# Fitting a nanobody to a NIPSNAP family protein

A tyrosine on one strand of the target offers a binder both a ring to lean against and a hydroxyl for hydrogen bonding. The target is a NIPSNAP family containing protein from Flavobacterium, possibly a single domain of it, and the binder is a nanobody. All complexes here are computer models, so every binding outcome is a prediction rather than a measurement.

Target sequence: MITCHLKYVIDPYQLEVFEDYGKRWIKIVNRLGGQHHGYFMPSEGANNIAYALFSFPSFADYENYRKAMFSKDDKECVDAFKLAEDTRCIISYERTFLSPVFE

Starting nanobody: QVQLQESGGGLVQAGGSLRLSCAASGRTFLDDAMGWFRQAPGKEREFVAAVNLNLGSTYYADSVKGRFTISRDNAKNTVFLQMNSLKPEDTAVYYCAGNLIEKELTDPSKVDYWGKGTQVTVSS

Co-folded model of the target and the binder:
């Protein structure tokens, strides 16, 4: 099992847009064979940093997800990418793959 | 582990157009941004253009802005550079660059993967 960790630098004046973006990706990841652990919005501290975590059974499953998410025929994915592109709510991000440990 | 292969270079008259392609293979899902650098004889390798593969943001060197357009087809792991209104000054070897760091796009020392390069020659 692998976990994808995303750290987002977001536009603090567009937190509601980014929240909508996150809700869309939770549904998409879960539909495309992943397990989404949530988006974590700014609360106390920095007002422009958010996180997301989701898992796949293997890197091969993640590769299949990545191909599917870029399909021009998948309207949910196309609309989610367009939301971020049109609004520029995401300034930058960092993607890291982790090995999860559960009890 | 990532391999980059450029195509589409050649000889063209000033004012003409060329389209470069860069096909990526391997673990391309680790890449955040890809782009193009160029190197003219006797000069340093310089930034031309980049695109963020997830956000779609595009970036251009001032010398090519308005004439060049970068695009991507993520389903095919391919990045394109449409070069219009070409000038003799655009003559160089064009290199595809992978896994670019958005905050350091113009620094060739921060590029993780290079293609082999494709020659573009613009005659007057």
């Amino acid at each position: 099992m692998i976990t994808c960790h995303l750290k987002y630098v977001i536009d603090p004046y567009q937190l509601e847009v980014f929240e909508d973006y996150g809700k869309r990706w939770i549904k998409i990841v879960n539909r495309l064979g992943g397990q989404h652990h949530g988006y974590f919005m700014p609360s106390e501290g920095a007002n422009n940093i958010a996180y997301a975590l989701f898992s796949f059974p293997s890197f091969a499953d993640y590769e299949n997800y990545r191909k599917a998410m870029f399909s021009k025929d998948d309207k949910e994915c196309v609309d989610a990418f367009k939301l971020a592109e049109d609004t520029r709510c995401i300034i930058s991000y960092e993607r890291t793959f982790l090995s999860p440990v559960f009890e | 582990q990532v391999q980059l292969q450029e195509s589409g270079g050649g000889l063209v008259q000033a004012g003409g157009s060329l389209r470069l392609s860069c096909a990526a293979s391997g673990r391309t899902f680790l890449d955040d941004a890809m782009g193009w650098f160029r190197q003219a004889p006797g000069k340093e390798r310089e930034f031309v253009a980049a695109v963020n593969l997830n956000l779609g943001s595009t970036y251009y060197a001032d010398s090519v802005k308005g004439r060049f357009t970068i695009s991507r087809d993520n389903a095919k792991n391919t990045v394109f550079l449409q070069m219009n209104s070409l000038k003799p000054e655009d003559t160089a070897v064009y290199y595809c660059a992978g896994n670019l760091i958005e905050k350091e796009l113009t620094d060739p020392s921060k590029v993780d993967y290079w293609g082999k390069g494709t020659q573009v020659t613009v005659s007057s």

Residues are numbered sequentially along each chain, not by an antibody scheme. At the start, the binder's D32, N52, N54 and L55 surround that tyrosine, target Y93. Each design is made from the baseline, the best design so far, and compared with it.

## CDR1 and CDR2 across the helices and strands

What happens when the binder receives F29Y and L55I together? F29, in CDR1, rests against target F59, Y62, E63 and F97, while L55, in CDR2, touches target I90 and Y93. The design is predicted to bind more tightly and becomes the baseline. Y29 now lies along target E63, R66, K67 and F70, with a backbone hydrogen bond to R66. I55 keeps the leucine's partners and adds a backbone hydrogen bond to target R88. Either substitution could be responsible.

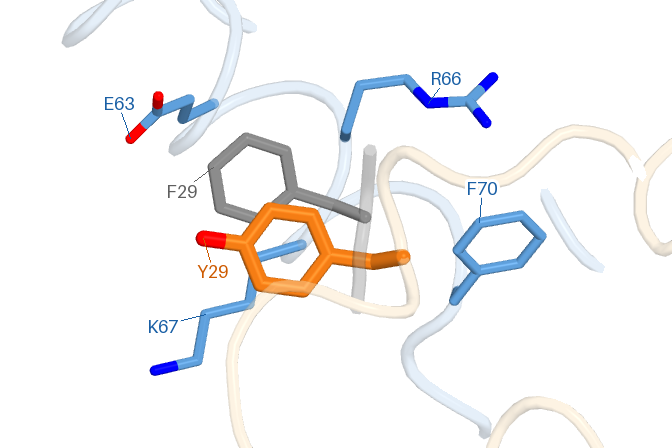
F29Y near target E63, R66, K67 and F70, with the old binder laid onto the new pose, the old side chain gray, the new one orange and target residues blue. The close-ups each come from a single predicted structure, whose polar contacts are dashed; the description keeps to bonds found in a majority of the models.

How does N54I fare in CDR2, where the asparagine hydrogen-bonds to target R66 and Y93? Predicted affinity is about the same, and the baseline stays. Isoleucine gives up those bonds and settles among target F70, F81 and Y93, so nonpolar contact appears to replace polar contact at roughly equal value.

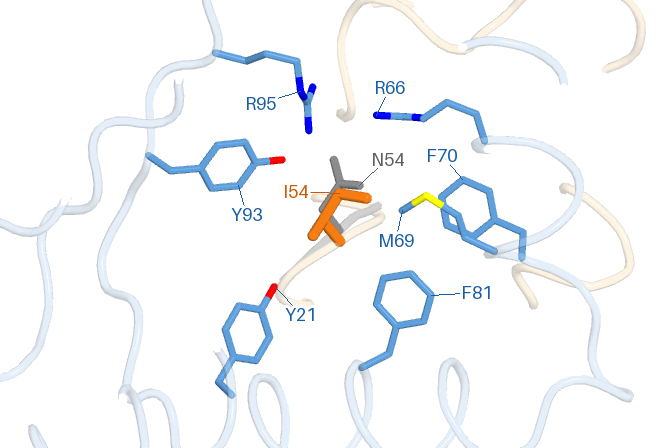
N54I among target R66, F70, F81 and Y93.

What about D31I, which replaces a CDR1 aspartate whose backbone hydrogen-bonds to target R66? The modelled interface improves, and I31 is carried forward. It only grazes target R66 and R95, but Y29 shifts away from target K67 and toward F59 and Y62, trading its backbone bond to R66 for one to R95. The benefit is probably indirect, through the way the loop sits.

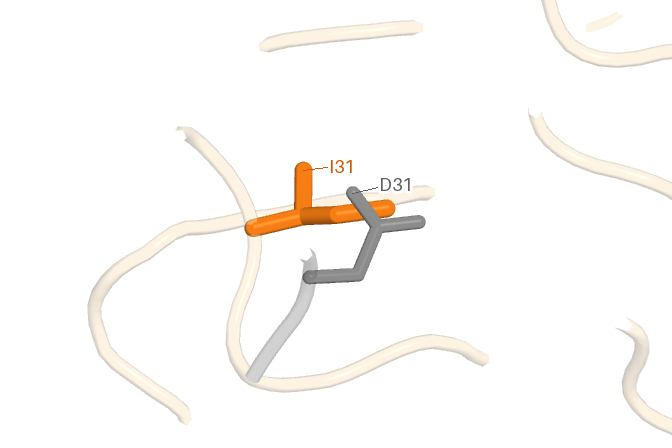
D31I, with no target residue close enough to be drawn.

## CDR1 beside target F59, Y62 and R95

How does the binder respond to Y29L? The tyrosine now sits against target F59, Y62, E63 and F97, with its backbone bonded to R95. Predicted binding is much weaker. Leucine keeps all these partners, so the contacts alone do not explain the loss. A broad, flat ring probably fills this largely aromatic patch better than a smaller branched side chain.

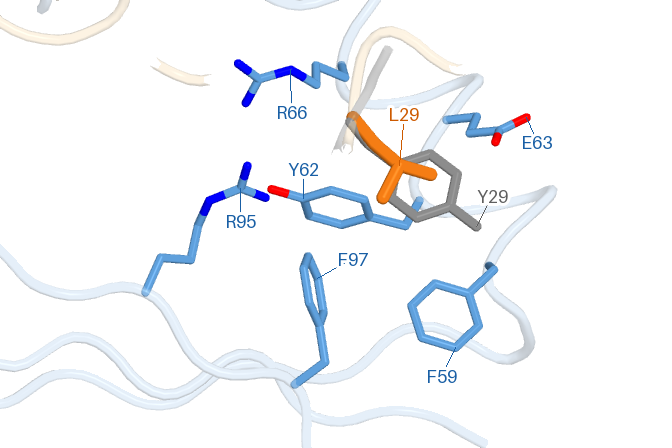
Y29L beside target F59, Y62, E63 and F97.

What follows from pairing Y29F with N54L? Binder Y29 occupies the aromatic patch, and N54 touches and hydrogen-bonds to target Y93. The design is about level by the score and is not adopted. F29 retains the tyrosine's partners, while L54 meets target F70, F81 and Y93, as isoleucine did. Unless the two effects cancel, the ring at position 29 matters more than its hydroxyl.

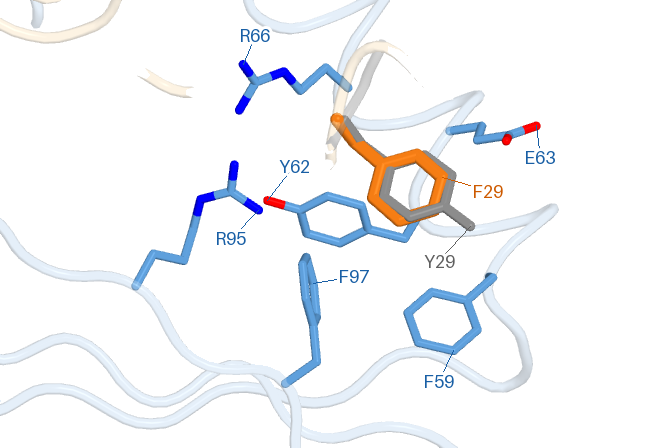
Y29F beside target F59, Y62, E63 and F97.

Next come Y29R and L100N: what do they do? Binder Y29 has target E63 among its neighbours, and L100, in CDR3, just brushes target R95. Predicted affinity is far lower. R29 stays in the patch and forms a salt bridge with E63, while N100 has no lasting contact. Losing the ring is a plausible cause, given the leucine result, but L100N may contribute.

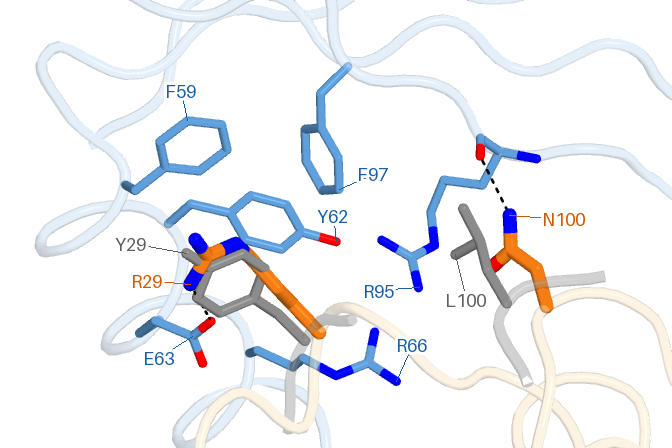
Y29R and L100N, with target F59, Y62, E63, R95 and F97.

What is the effect of I31Y, at a binder position that only skims target R66 and R95? The design is predicted to bind more weakly. Tyrosine makes no firmer contact, and binder Y29 loses touch with target F97. A bulky ring here may unsettle the loop.

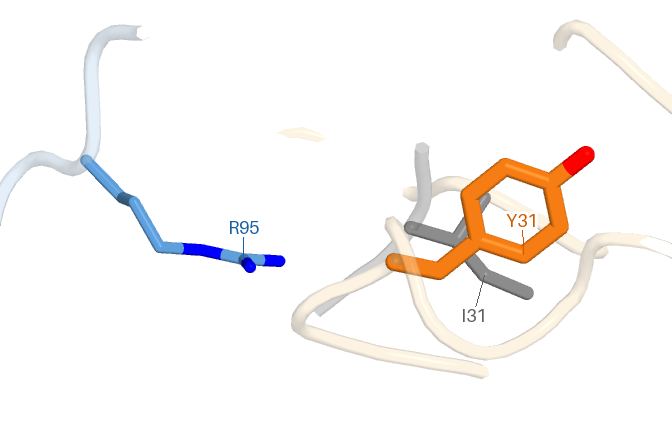
I31Y near target R95.

And D32V, further along CDR1? The aspartate forms salt bridges with target R66 and R95 and leans on Y93. The modelled interface deteriorates. Valine touches Y93 and R95 and bonds to Y93 through its backbone, but it cannot pair with an arginine's charge, which is the likely cost. Binder N54 also loses its hydrogen bond to Y93.

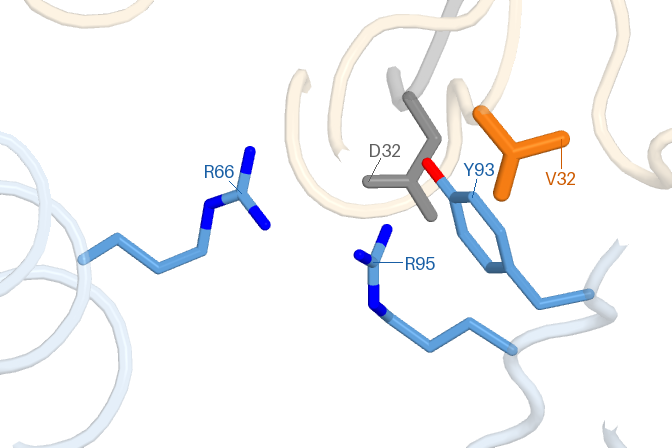
D32V among target R66, Y93 and R95.

## Around target Y93, F81 and E85

What results from D32Y with G56M? Binder D32 pairs with the two target arginines, while G56, in CDR2, makes only glancing contact with target E85 and R88. The design is far inferior by the score, and the model cannot place the binder reliably. There are therefore no new contacts to interpret, and the lost charge, the added bulk or both could be at fault.

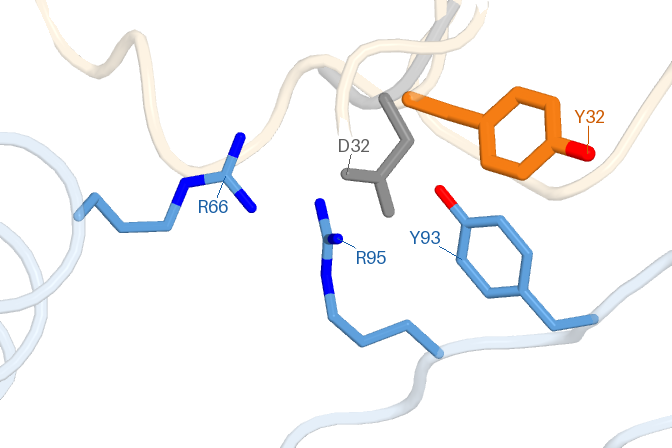
D32Y with target R66, Y93 and R95.

How does G56R do by itself, replacing the same glycine near target E85 and R88? It is predicted to bind much more weakly. The arginine reaches target F81 and makes a salt bridge with E85, yet the bridge from binder framework residue D73 to target K72 disappears. Glycine may allow a backbone shape or a close approach that a long side chain disturbs.

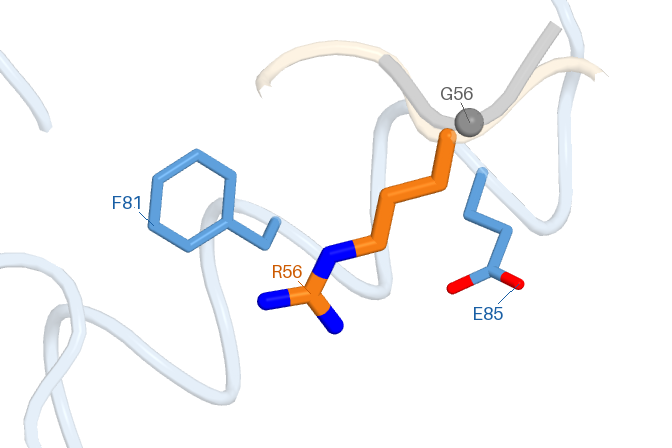
G56R beside target F81 and E85.

What do L53I and G56Y bring to CDR2? L53 lightly touches target F70, and G56 lies just within reach of target E85 and R88. Predicted affinity is lower. I53 rests more firmly on F70 and Y56 meets E85, but binder R72 loses its salt bridge to E85. This fits a preference for glycine at position 56, although the effect of L53I cannot be separated out.

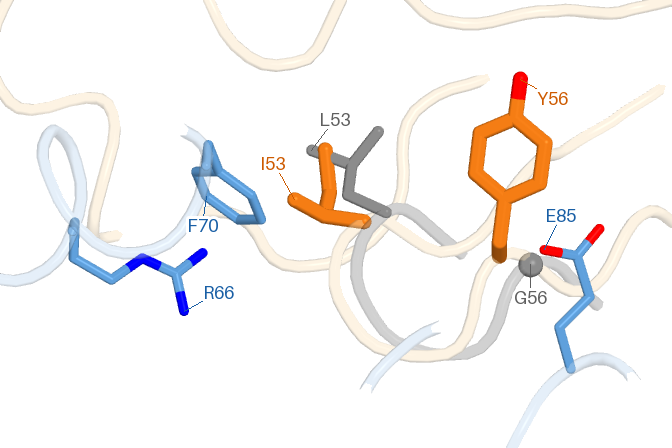
G56Y and L53I, with target R66, F70 and E85.

How does D32S compare, putting a small polar residue in place of the aspartate that pairs with target R66 and R95? Predicted binding is far weaker, and the binder's placement becomes too uncertain to read contacts from. Since neither valine nor serine matches aspartate, negative charge is probably what this spot needs.

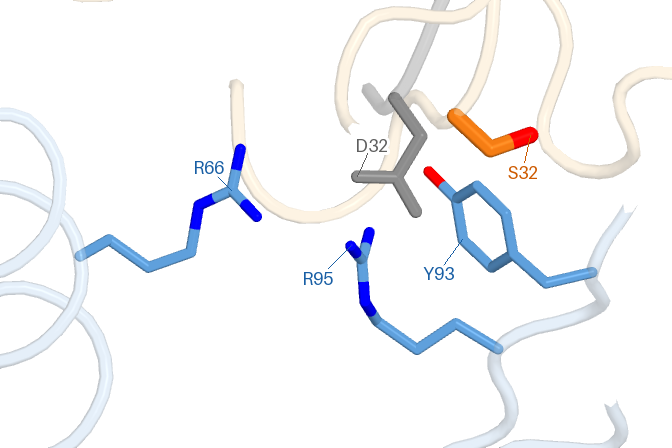
D32S with target R66, Y93 and R95.

What does N52H do in CDR2, where the asparagine both touches and hydrogen-bonds to target Y93? The modelled interface deteriorates sharply. Histidine holds no stable contact with the target. It can form hydrogen bonds too, but its larger, rigid ring probably cannot reproduce the geometry of the compact amide.

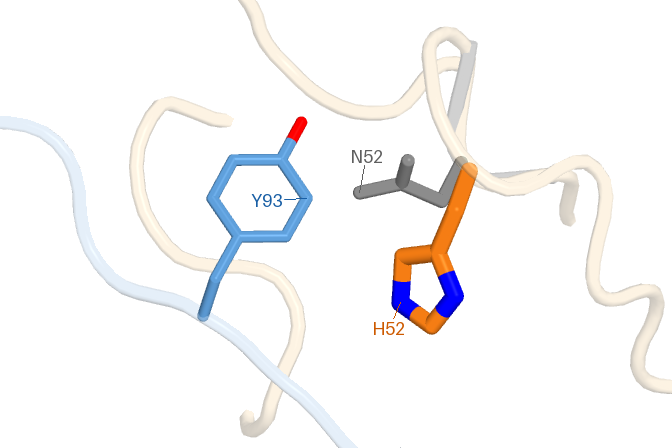
N52H near target Y93.

## CDR3 and the rim of the site

Does R27Q make a difference, given that this CDR1 arginine has no persistent target contact in the baseline? The design is inferior by the score. Glutamine merely grazes target E63. R27 forms a salt bridge with E63 in some other models, so a lost attraction is a possible but unproven reason.

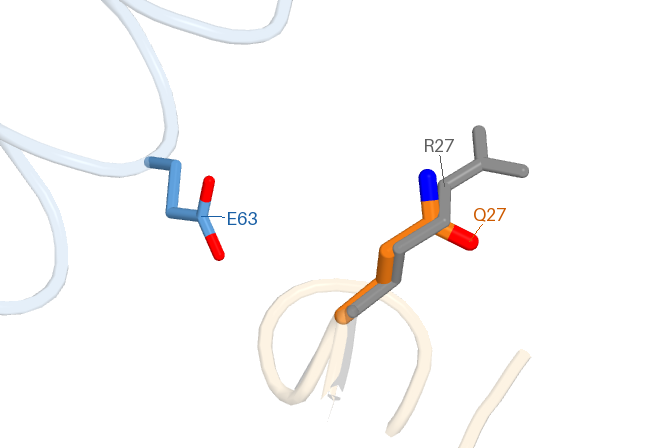
R27Q near target E63.

What about D112K, a charge reversal at a CDR3 position with no lasting target contact? Predicted binding is stronger, and this design becomes the baseline. The lysine makes no lasting contact either. Elsewhere, binder T28 and N77 gain hydrogen bonds to target R66, while D32 loses its salt bridge to R66 and Y29 its backbone bond to R95. The effect seems indirect, and the contacts do not show how position 112 produces it.

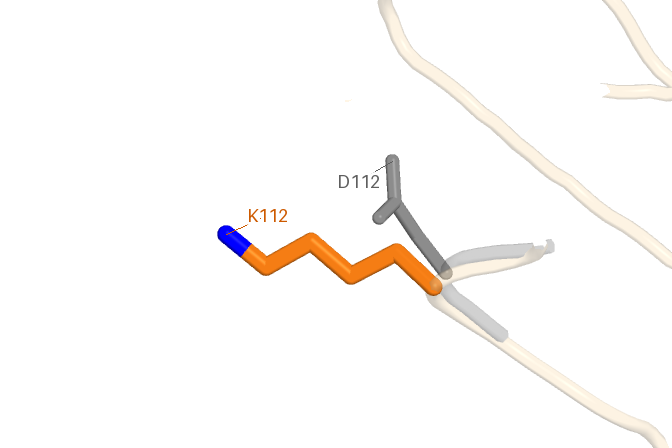
D112K, with no target residue near enough to be drawn.

How do Y29R and L100I behave on this baseline? Binder Y29 lies against target F59, Y62, E63 and F97, and L100 skims target R95 and F97. Predicted affinity is much lower. R29 gains a salt bridge with E63 but no longer reaches F97, I100 has no stable contact, and the side-chain bonds from binder T28 and N77 to target R66 vanish. Again a charge pair seems a poor exchange for the ring, though Y29R is not tested alone.

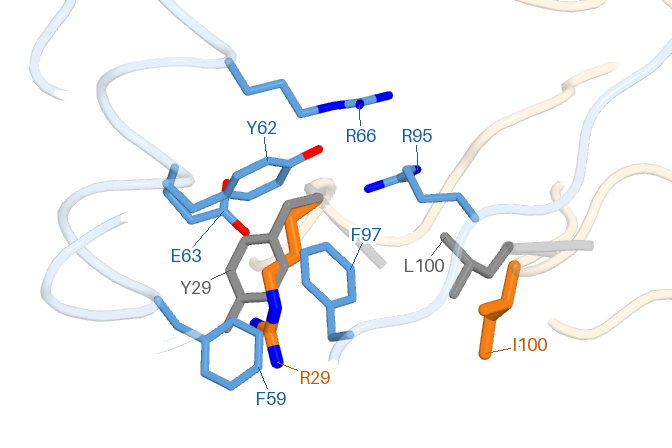
Y29R and L100I, with target F59, Y62, E63, R95 and F97.

What comes of S57N, at a CDR2 serine in slight contact with target R88 and I91? Predicted binding is essentially unchanged, so the serine stays. Asparagine hydrogen-bonds to R88 and to the backbone of I91. At the rim, such bonds may do little more than replace bonds to water.

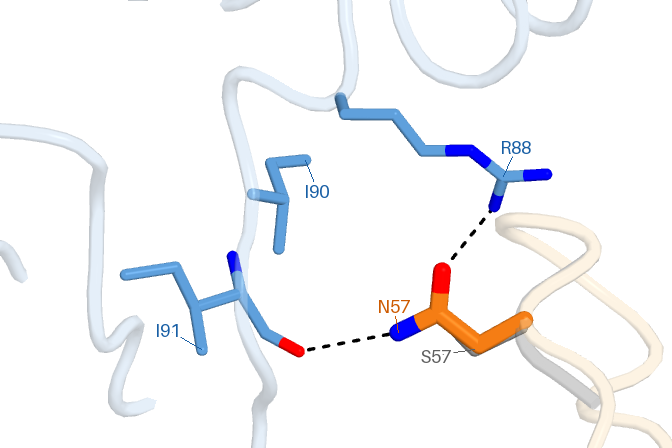
S57N beside target R88, I90 and I91.

What happens with I31F, where the binder's isoleucine now only brushes target R66? The design is predicted to bind far more weakly. The backbones of binder residues 29 to 31 gain hydrogen bonds to target R95, but T28 lets go of target R66 and Y29 loses target F97. Both rings tried at position 31 cost that F97 contact, suggesting that they push the loop out of place.

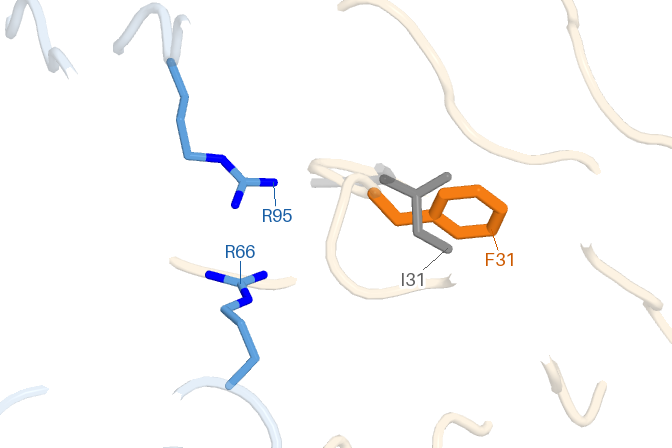
I31F near target R66 and R95.

How does L100Y fare, replacing the CDR3 leucine that lightly touches target R95 and F97? Predicted binding is weaker. Tyrosine finds no steady partner, binder T28 loses its bonds to target R66, and D32 fits less closely against target R95. Every replacement at position 100 loses the leucine's light contact, which may help to seat the binder, although only this one is tested alone.

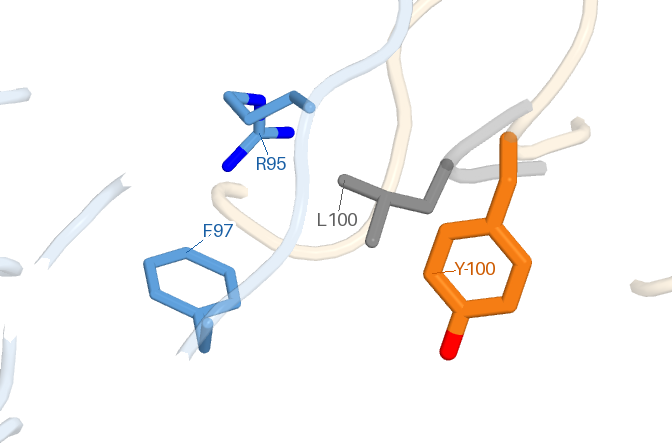
L100Y near target R95 and F97.

## The assembled interface

The best design overall carries F29Y, D31I, L55I and D112K. It is far superior to the starting nanobody by the score, and its interface is modelled with confidence.

Final nanobody: QVQLQESGGGLVQAGGSLRLSCAASGRTYLIDAMGWFRQAPGKEREFVAAVNLNIGSTYYADSVKGRFTISRDNAKNTVFLQMNSLKPEDTAVYYCAGNLIEKELTDPSKVKYWGKGTQVTVSS

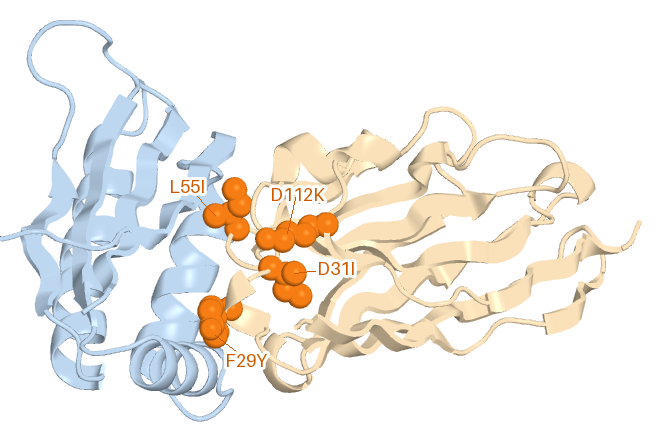
The whole final complex, with the target pale blue, the binder pale orange and the side chains that differ from the start as orange spheres.

The predictions favor an aromatic ring at binder position 29, against target F59, Y62, E63 and F97, and an aspartate at 32, paired with target R95 and bonded to Y93. Around target Y93 they favor a compact amide at binder position 52, with the nonpolar I55 also reaching target I90. Binder position 54 accepts asparagine or a branched nonpolar residue, and 57 accepts serine or asparagine.

The framework shares the modelled interface. Binder R72 and D73 form salt bridges with target E85 and K72, binder N74 rests on target F70, and binder N77 joins T28 of CDR1 in bonding to target R66. Among binder positions with little direct contact, the predictions favor arginine at 27, isoleucine at 31, glycine at 56, leucine at 100 and lysine at 112.

They argue against losing the ring at 29 or the charge at 32, and against histidine at 52, rings at 31 and large side chains at 56. A new salt bridge or hydrogen bond is not enough by itself to raise predicted affinity, and should be weighed against the contacts lost elsewhere.